The target is an ERCC4 domain-containing protein from Nitratifractor, possibly a single domain of it.

Target sequence: MPVIAEGTPPTRLVFTFPEDWRVSKFDASSFYRDRVQWLEGMKAVDILAAHDDLLQLIEIKDFRGHSRQNLAKQQNGRLLNDVAKKFVDTFAAMIGAKRLGLEEFAPFYTLLCTREEAKVEVILFLERDLSEKALRHYKLTLADLTLKLRHLMSAYNVRCRVLDRRHLPASTPWKVK

Starting minibinder: GGGDDDDDDFSDEELYRLHRQLLRVKRRARRELREAEADPDADEDELEEMEDLVHDLEFFDEDLDDLR

Backbone model:
Amino acid sequence: MPVIAEGTPPTRLVFTFPEDWRVSKFDASSFYRDRVQWLEGMKAVDILAAHDDLLQLIEIKDFRGHSRQNLAKQQNGRLLNDVAKKFVDTFAAMIGAKRLGLEEFAPFYTLLCTREEAKVEVILFLERDLSEKALRHYKLTLADLTLKLRHLMSAYNVRCRVLDRRHLPASTPWKVK
Amino acid sequence: GGGDDDDDDFSDEELYRLHRQLLRVKRRARRELREAEADPDADEDELEEMEDLVHDLEFFDEDLDDLR
Repeated sequence: MPVIAEGTPPTRLVFTFPEDWRVSKFDASSFYRDRVQWLEGMKAVDILAAHDDLLQLIEIKDFRGHSRQNLAKQQNGRLLNDVAKKFVDTFAAMIGAKRLGLEEFAPFYTLLCTREEAKVEVILFLERDLSEKALRHYKLTLADLTLKLRHLMSAYNVRCRVLDRRHLPASTPWKVK
Repeated sequence: GGGDDDDDDFSDEELYRLHRQLLRVKRRARRELREAEADPDADEDELEEMEDLVHDLEFFDEDLDDLR
């Protein structure tokens, strides 16, 4: 079963995918580090995941334990713009991987660029320290973030999700702990 | 503070801000649902998700009124 870890103990997030999924820790790949990043400012998502006709790009933002700095980023709307740019930069990198014929990324760029019926989902996985008061209206907060992300990504015909461990749909095939 | 009711109460100003946010989010969600319904290429799963989102926001509106 593919496993991707993000962060360090004791707060490390561990994503576990079903065995028939193709998964890449993209921002740690040699292609991203040694080729894509030569253009200053290019970013990438954390995880590429593919199964059948579904491609998921997952960006992880773990703000637990950094409340003052994290609050400023979230309040200014810069979070969603920065996350959207990571998704778009990853699209550009996949075009590059396709043109270079990189077999490592073929499952991902084929779904993004070639399969017209493929569904592309961009996922912000957002972990925060939430008070009980914040939890009482958090569904509204997630809806607001999701709709804003959908707006920013409207040119790309993608599905947008903003998730965390407490708000992971039961139908989700992978797990996070 | 300490226990299970610490800082749970919403001030009138907080409730007002939450209500304004809810109205903006509902208006936007309804607009996106209408656009998806009008799109002949719309994915049926996306339509269902948007319908569920609008439903959840209407339900939250009732919960917000109960906080007063």

All structures and outcomes here are computed by a prediction model, and real binding may differ.

Q: The binder's E14, in helix 1, forms a salt bridge with target K133, while L57, in helix 2, grazes target L140 and A143. What does E14→N + L57→A do?

A: It is predicted to impair binding severely, and the model cannot place the binder reliably. Losing a charge pair, shrinking a hydrophobic side chain, or both could be responsible. The starting design remains the incumbent.

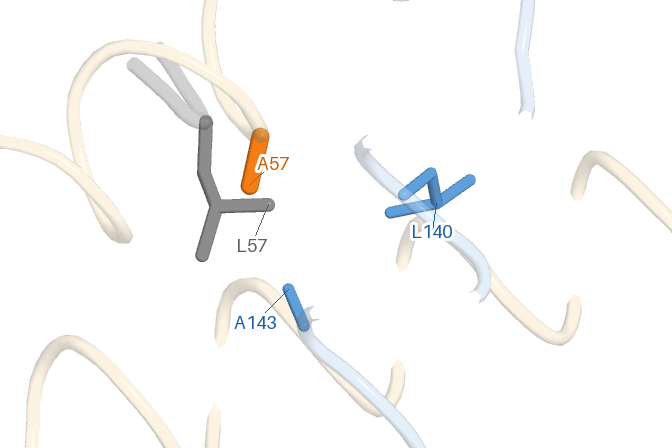
L57→A near target L140 and A143, with the old side chain gray, the new one orange and the target's residues blue. In every panel, a dashed line is a polar contact in that particular model; the text counts only contacts that most of the models share.

Q: In binder helix 1, L22 rests against target L140 and E32 pairs with target R150. How does L22→M + E32→D fare?

A: Predicted affinity is lower, so the mutant is dropped. M22 still meets L140 and D32 still pairs with R150, which leaves the decline unexplained by the contacts.

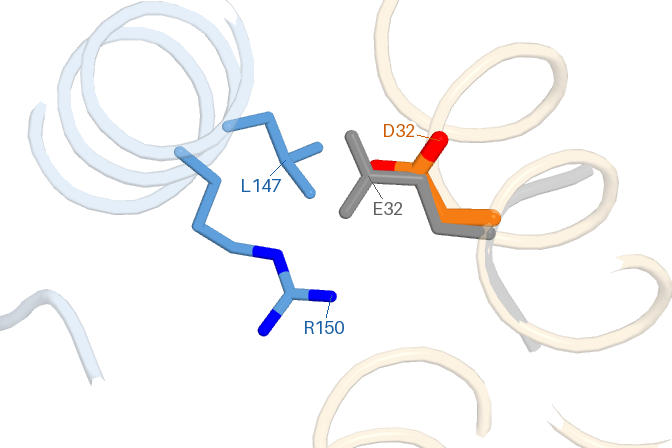
E32→D with target L147 and R150.

Q: Binder L53, in helix 2, lies against target A143 and L147. What happens with L53→T?

A: The swap is predicted to be neutral and is not kept. The smaller threonine only brushes A143, but binder L57 now settles against L140, which may compensate.

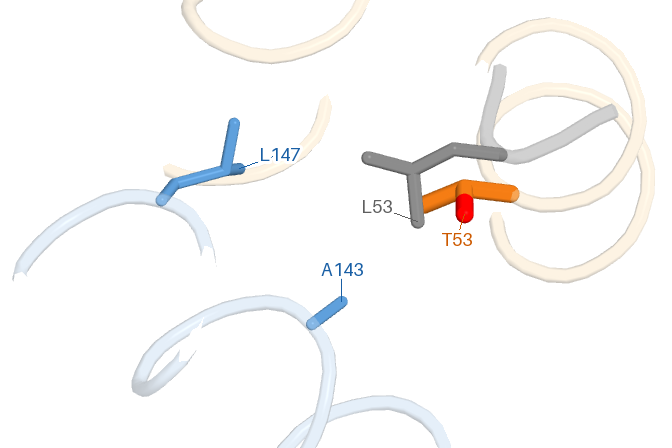
L53→T with target A143 and L147.

Q: D8, in the binder's opening loop, has a backbone hydrogen bond with target R136. What about D8→N?

A: The mutant ranks level with the incumbent, which stays. N8 hydrogen-bonds to target E132 instead, apparently an even trade.

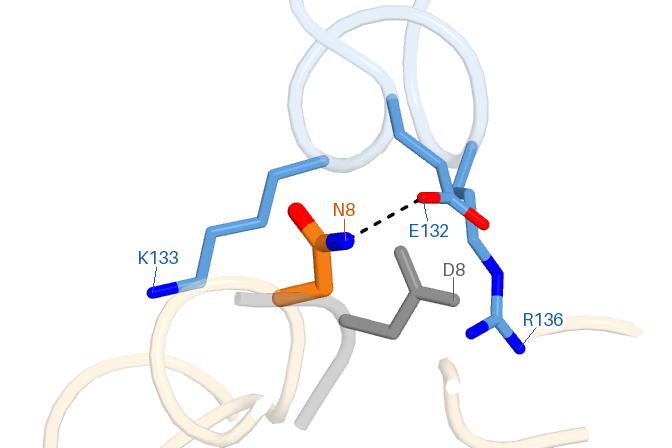
D8→N near target E132, K133 and R136.

Q: A36, in binder helix 1, makes no lasting contact with the target. What comes of A36→M?

A: It is predicted to improve binding and becomes the incumbent. M36 itself only skims target R150, but binder M50 now leans on target L147. The benefit may be indirect, with the longer side chain helping to seat nearby residues.

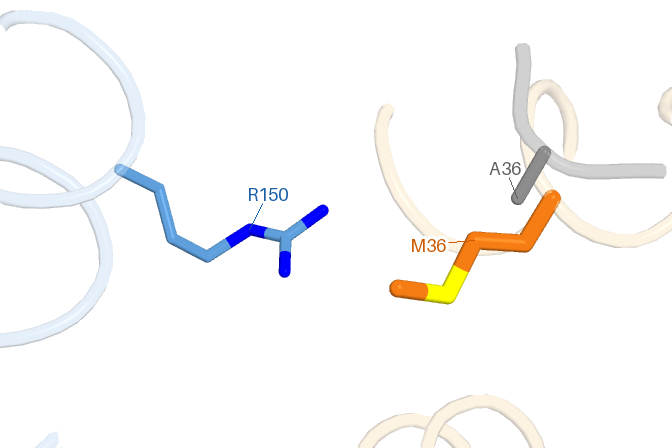
A36→M beside target R150.

Q: In this new incumbent, binder L53 sits against target A143. How does L53→M compare?

A: The modelled interface improves, and the swap is carried forward. M53 spans target A143, T146 and L147. Binder L57 also closes onto L140 and A143, and binder D56 gains a salt bridge with K139, although D8 loses its backbone bond to R136. Long, flexible methionine probably fills this largely nonpolar patch better than leucine or threonine can.

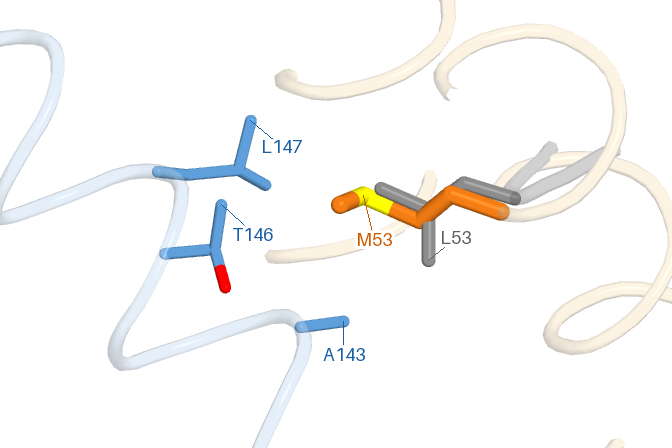
L53→M with target A143, T146 and L147.

Q: Binder L22 contacts target L140, and M53 covers A143, T146 and L147. What follows from L22→V + M53→F?

A: This mutant ranks far lower and is discarded, with no trustworthy bound structure to inspect. A rigid ring may fit poorly where methionine can bend, but valine, a weaker helix former than leucine, could also contribute.

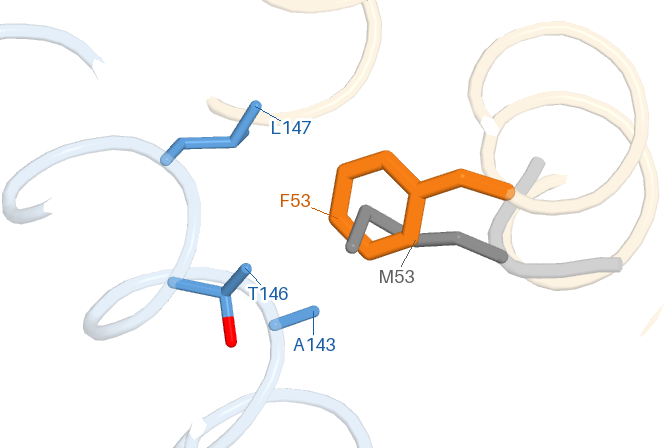
M53→F with target A143, T146 and L147.

Q: D43, in the loop between the binder's helices, forms salt bridges with K119 and R159 on the target's strands. What is the effect of D43→E?

A: Predicted affinity holds steady, as does the incumbent. E43 lies along K119 and keeps that salt bridge, while binder D45 takes over R159. Neighbouring acids seem able to share these partners.

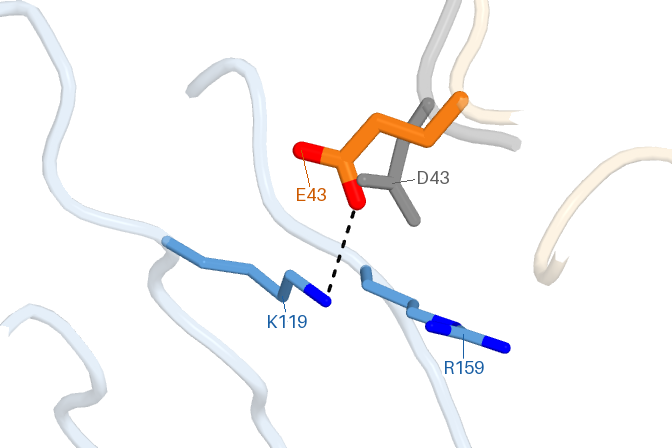
D43→E with target K119 and R159.

Q: E46, in binder helix 2, is paired with target R150. Where does E46→Q rank?

A: About where the incumbent does, so it is not adopted. Q46 hydrogen-bonds to R150 and rests against R159, which also gains a salt bridge from binder D45. These contacts plausibly offset the lost charge.

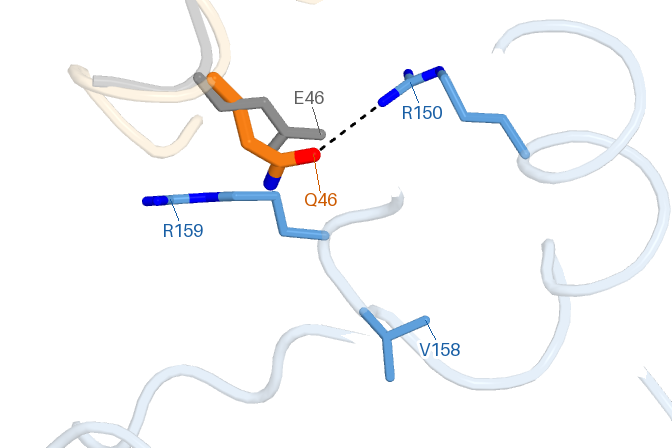
E46→Q near target R150, V158 and R159.

Q: The binder's loop residue F10 nestles among target K133, R136 and H137. Its R24, in helix 1, pairs with target D144 but lies near the like-charged K148. What does F10→V + R24→E bring?

A: The pair is predicted to be deleterious and is rejected. V10 reaches only K133, E24 has no stable partner, and binder E14 loses its salt bridge to K133. Valine probably covers too little surface, and an acid cannot pair with D144, but the two effects cannot be separated.

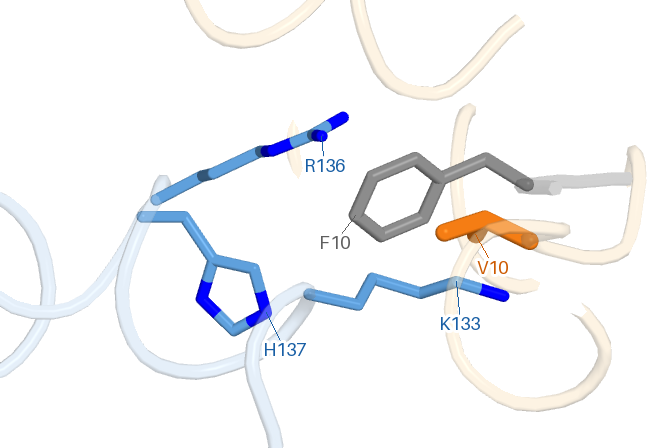
F10→V with target K133, R136 and H137.

Q: In binder helix 2, M53 meets target A143, T146 and L147, and L57 meets L140 and A143. How about M53→Y + L57→V?

A: Predicted binding deteriorates sharply, and no dependable docking emerges. The incumbent stays. Both mutants with a ring at 53 have now ranked far lower, as have both with a smaller residue at 57. That suggests a demanding fit around A143, though none of these swaps appears alone.

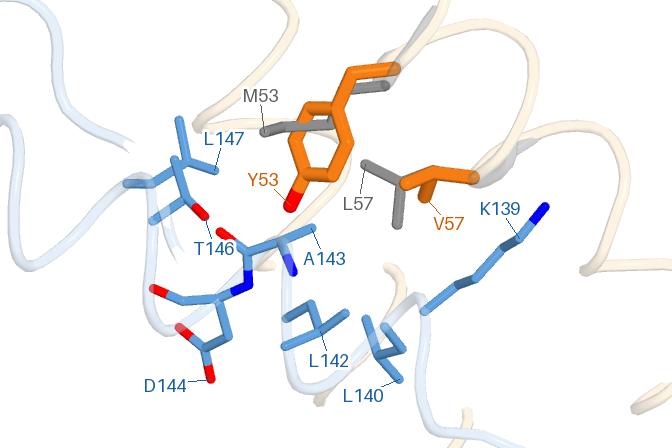
M53→Y + L57→V laid onto the earlier design's pose, with the target stretch from K139 to L147.

Q: Binder E32 lies against target L147 and pairs with R150, while F60, in helix 2, contacts H137 and L140. What results from E32→L + F60→W?

A: The modelled interface deteriorates, and neither swap is kept. L32 touches R150 without a salt bridge, and binder M50 loses contact with that arginine. W60 retains H137 and L140, adding contact with R136 and a hydrogen bond to its backbone, while binder D45 pairs with R159. The weakened hold on R150 may outweigh these gains, or tryptophan may carry a cost of its own.

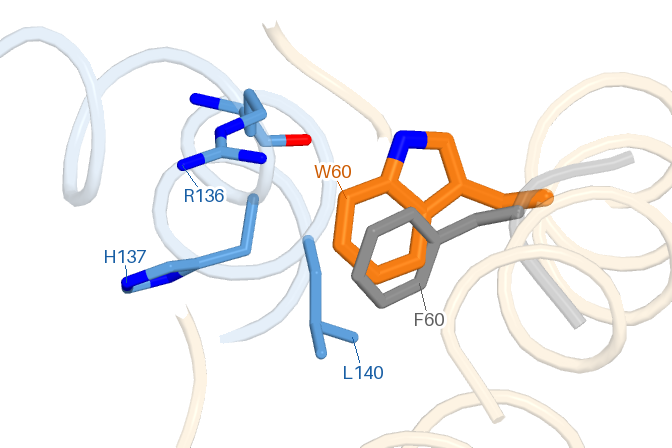
F60→W with target R136, H137 and L140.

Q: D45, early in binder helix 2, forms a salt bridge with target K119. What does D45→Q do?

A: It is predicted to be neutral and is left behind. Q45 makes only glancing contact with R159 and R161, and binder D43 also lets go of K119. The charge pairs with this lysine seem to contribute little.

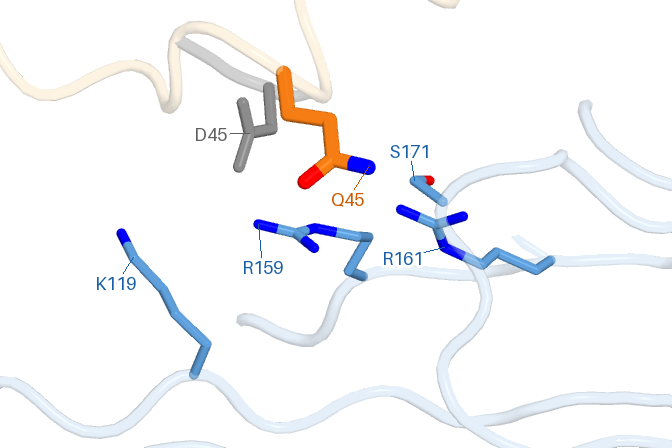
D45→Q near target K119, R159 and R161.

Q: Q21, in binder helix 1, rests on target L140 and hydrogen-bonds to D144. How does Q21→H fare?

A: Predicted affinity is essentially unchanged, and Q21 stays. Histidine keeps both interactions and also lies against D144, so it appears to do the same job.

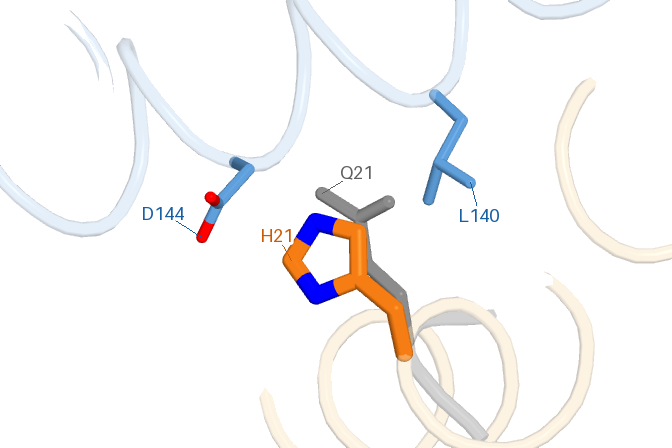
Q21→H with target L140 and D144.

Q: Binder E46 still has its salt bridge to target R150. What happens with E46→V?

A: The mutant ranks alongside the incumbent without replacing it. V46 leans on R159, and binder D45 switches from K119 to R159. As with glutamine, the charge at 46 looks dispensable, perhaps because binder E32 already pairs with R150.

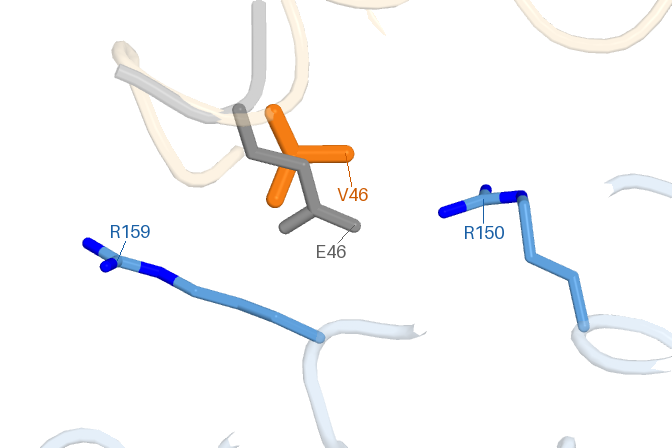
E46→V with target R150 and R159.

Q: Binder L22 touches target L140, and M50, in helix 2, lies across L147 and R150. What is the outcome of L22→N + M50→T?

A: The combination is predicted to be beneficial and becomes the incumbent. N22 keeps the contact with L140, T50 hydrogen-bonds to R150, and binder E46 now also lies against that arginine. A small hydroxyl-bearing residue may suit R150 better than methionine does, but either swap could account for the gain.

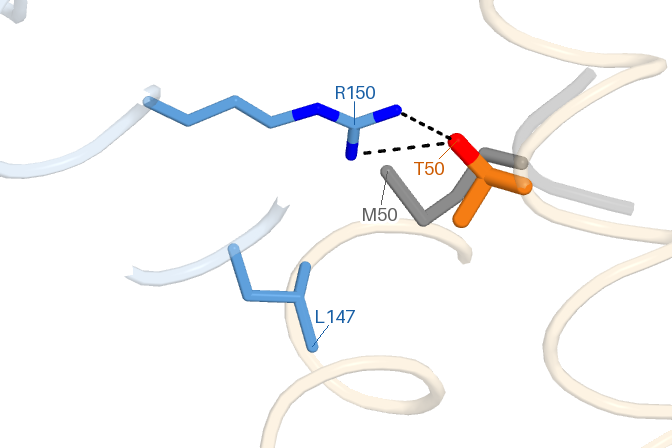
M50→T with target L147 and R150.

Q: D7, in the binder's opening loop, has no consistent target partner. What comes of D7→P?

A: The modelled interface is about as good as before, and the swap is not taken up. P7 meets target E132 and binder D8 forms a salt bridge with R136, while binder L67 loses contact with R136. The gains and the loss seem to cancel.

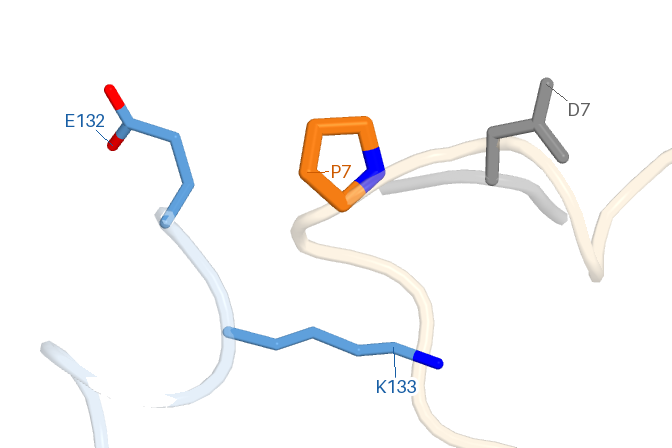
D7→P near target E132 and K133, with the old binder laid onto the new pose.

The best design overall carries L22→N + A36→M + M50→T + L53→M. It ranks far higher than the start, and its interface is predicted with confidence.

Final sequence: GGGDDDDDDFSDEELYRLHRQNLRVKRRARRELREMEADPDADEDELEETEDMVHDLEFFDEDLDDLR

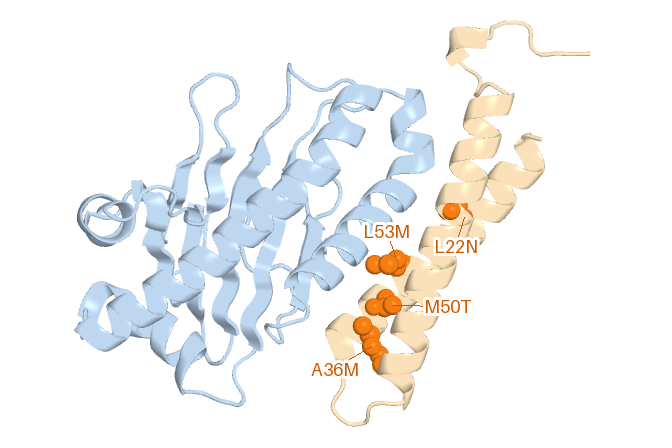
The whole final complex, with the target pale blue, the binder pale orange and the side chains that differ from the start as orange spheres.

So what does this target want? The predictions favor a binder that covers the helical face from target K133 to R150, especially the nonpolar patch of L140, A143 and L147. Binder V25, M53, L57 and F60 supply the hydrophobic cover. Flexible methionine is the best residue tried at 53, and methionine at 36 helps as well, probably indirectly.

Around that patch, the favored design places an aromatic F10 against target K133, R136 and H137, and a hydrogen-bonding residue at 21 against D144, where glutamine and histidine serve equally. Its acids E14, D56 and E32 pair with target K133, K139 and R150. T50 adds a hydrogen bond to R150, although its predicted benefit is seen only together with N22.

Binder positions 7, 8, 43, 45 and 46 tolerate the swaps tried, and rearranging their contacts brings no predicted gain. What the predictions disfavor comes only from paired swaps, so each warning is tentative. The strongest are against an aromatic ring at 53 and a smaller side chain at 57. Shrinking F10, reversing the charge of R24, or replacing E14 or E32 also calls for caution.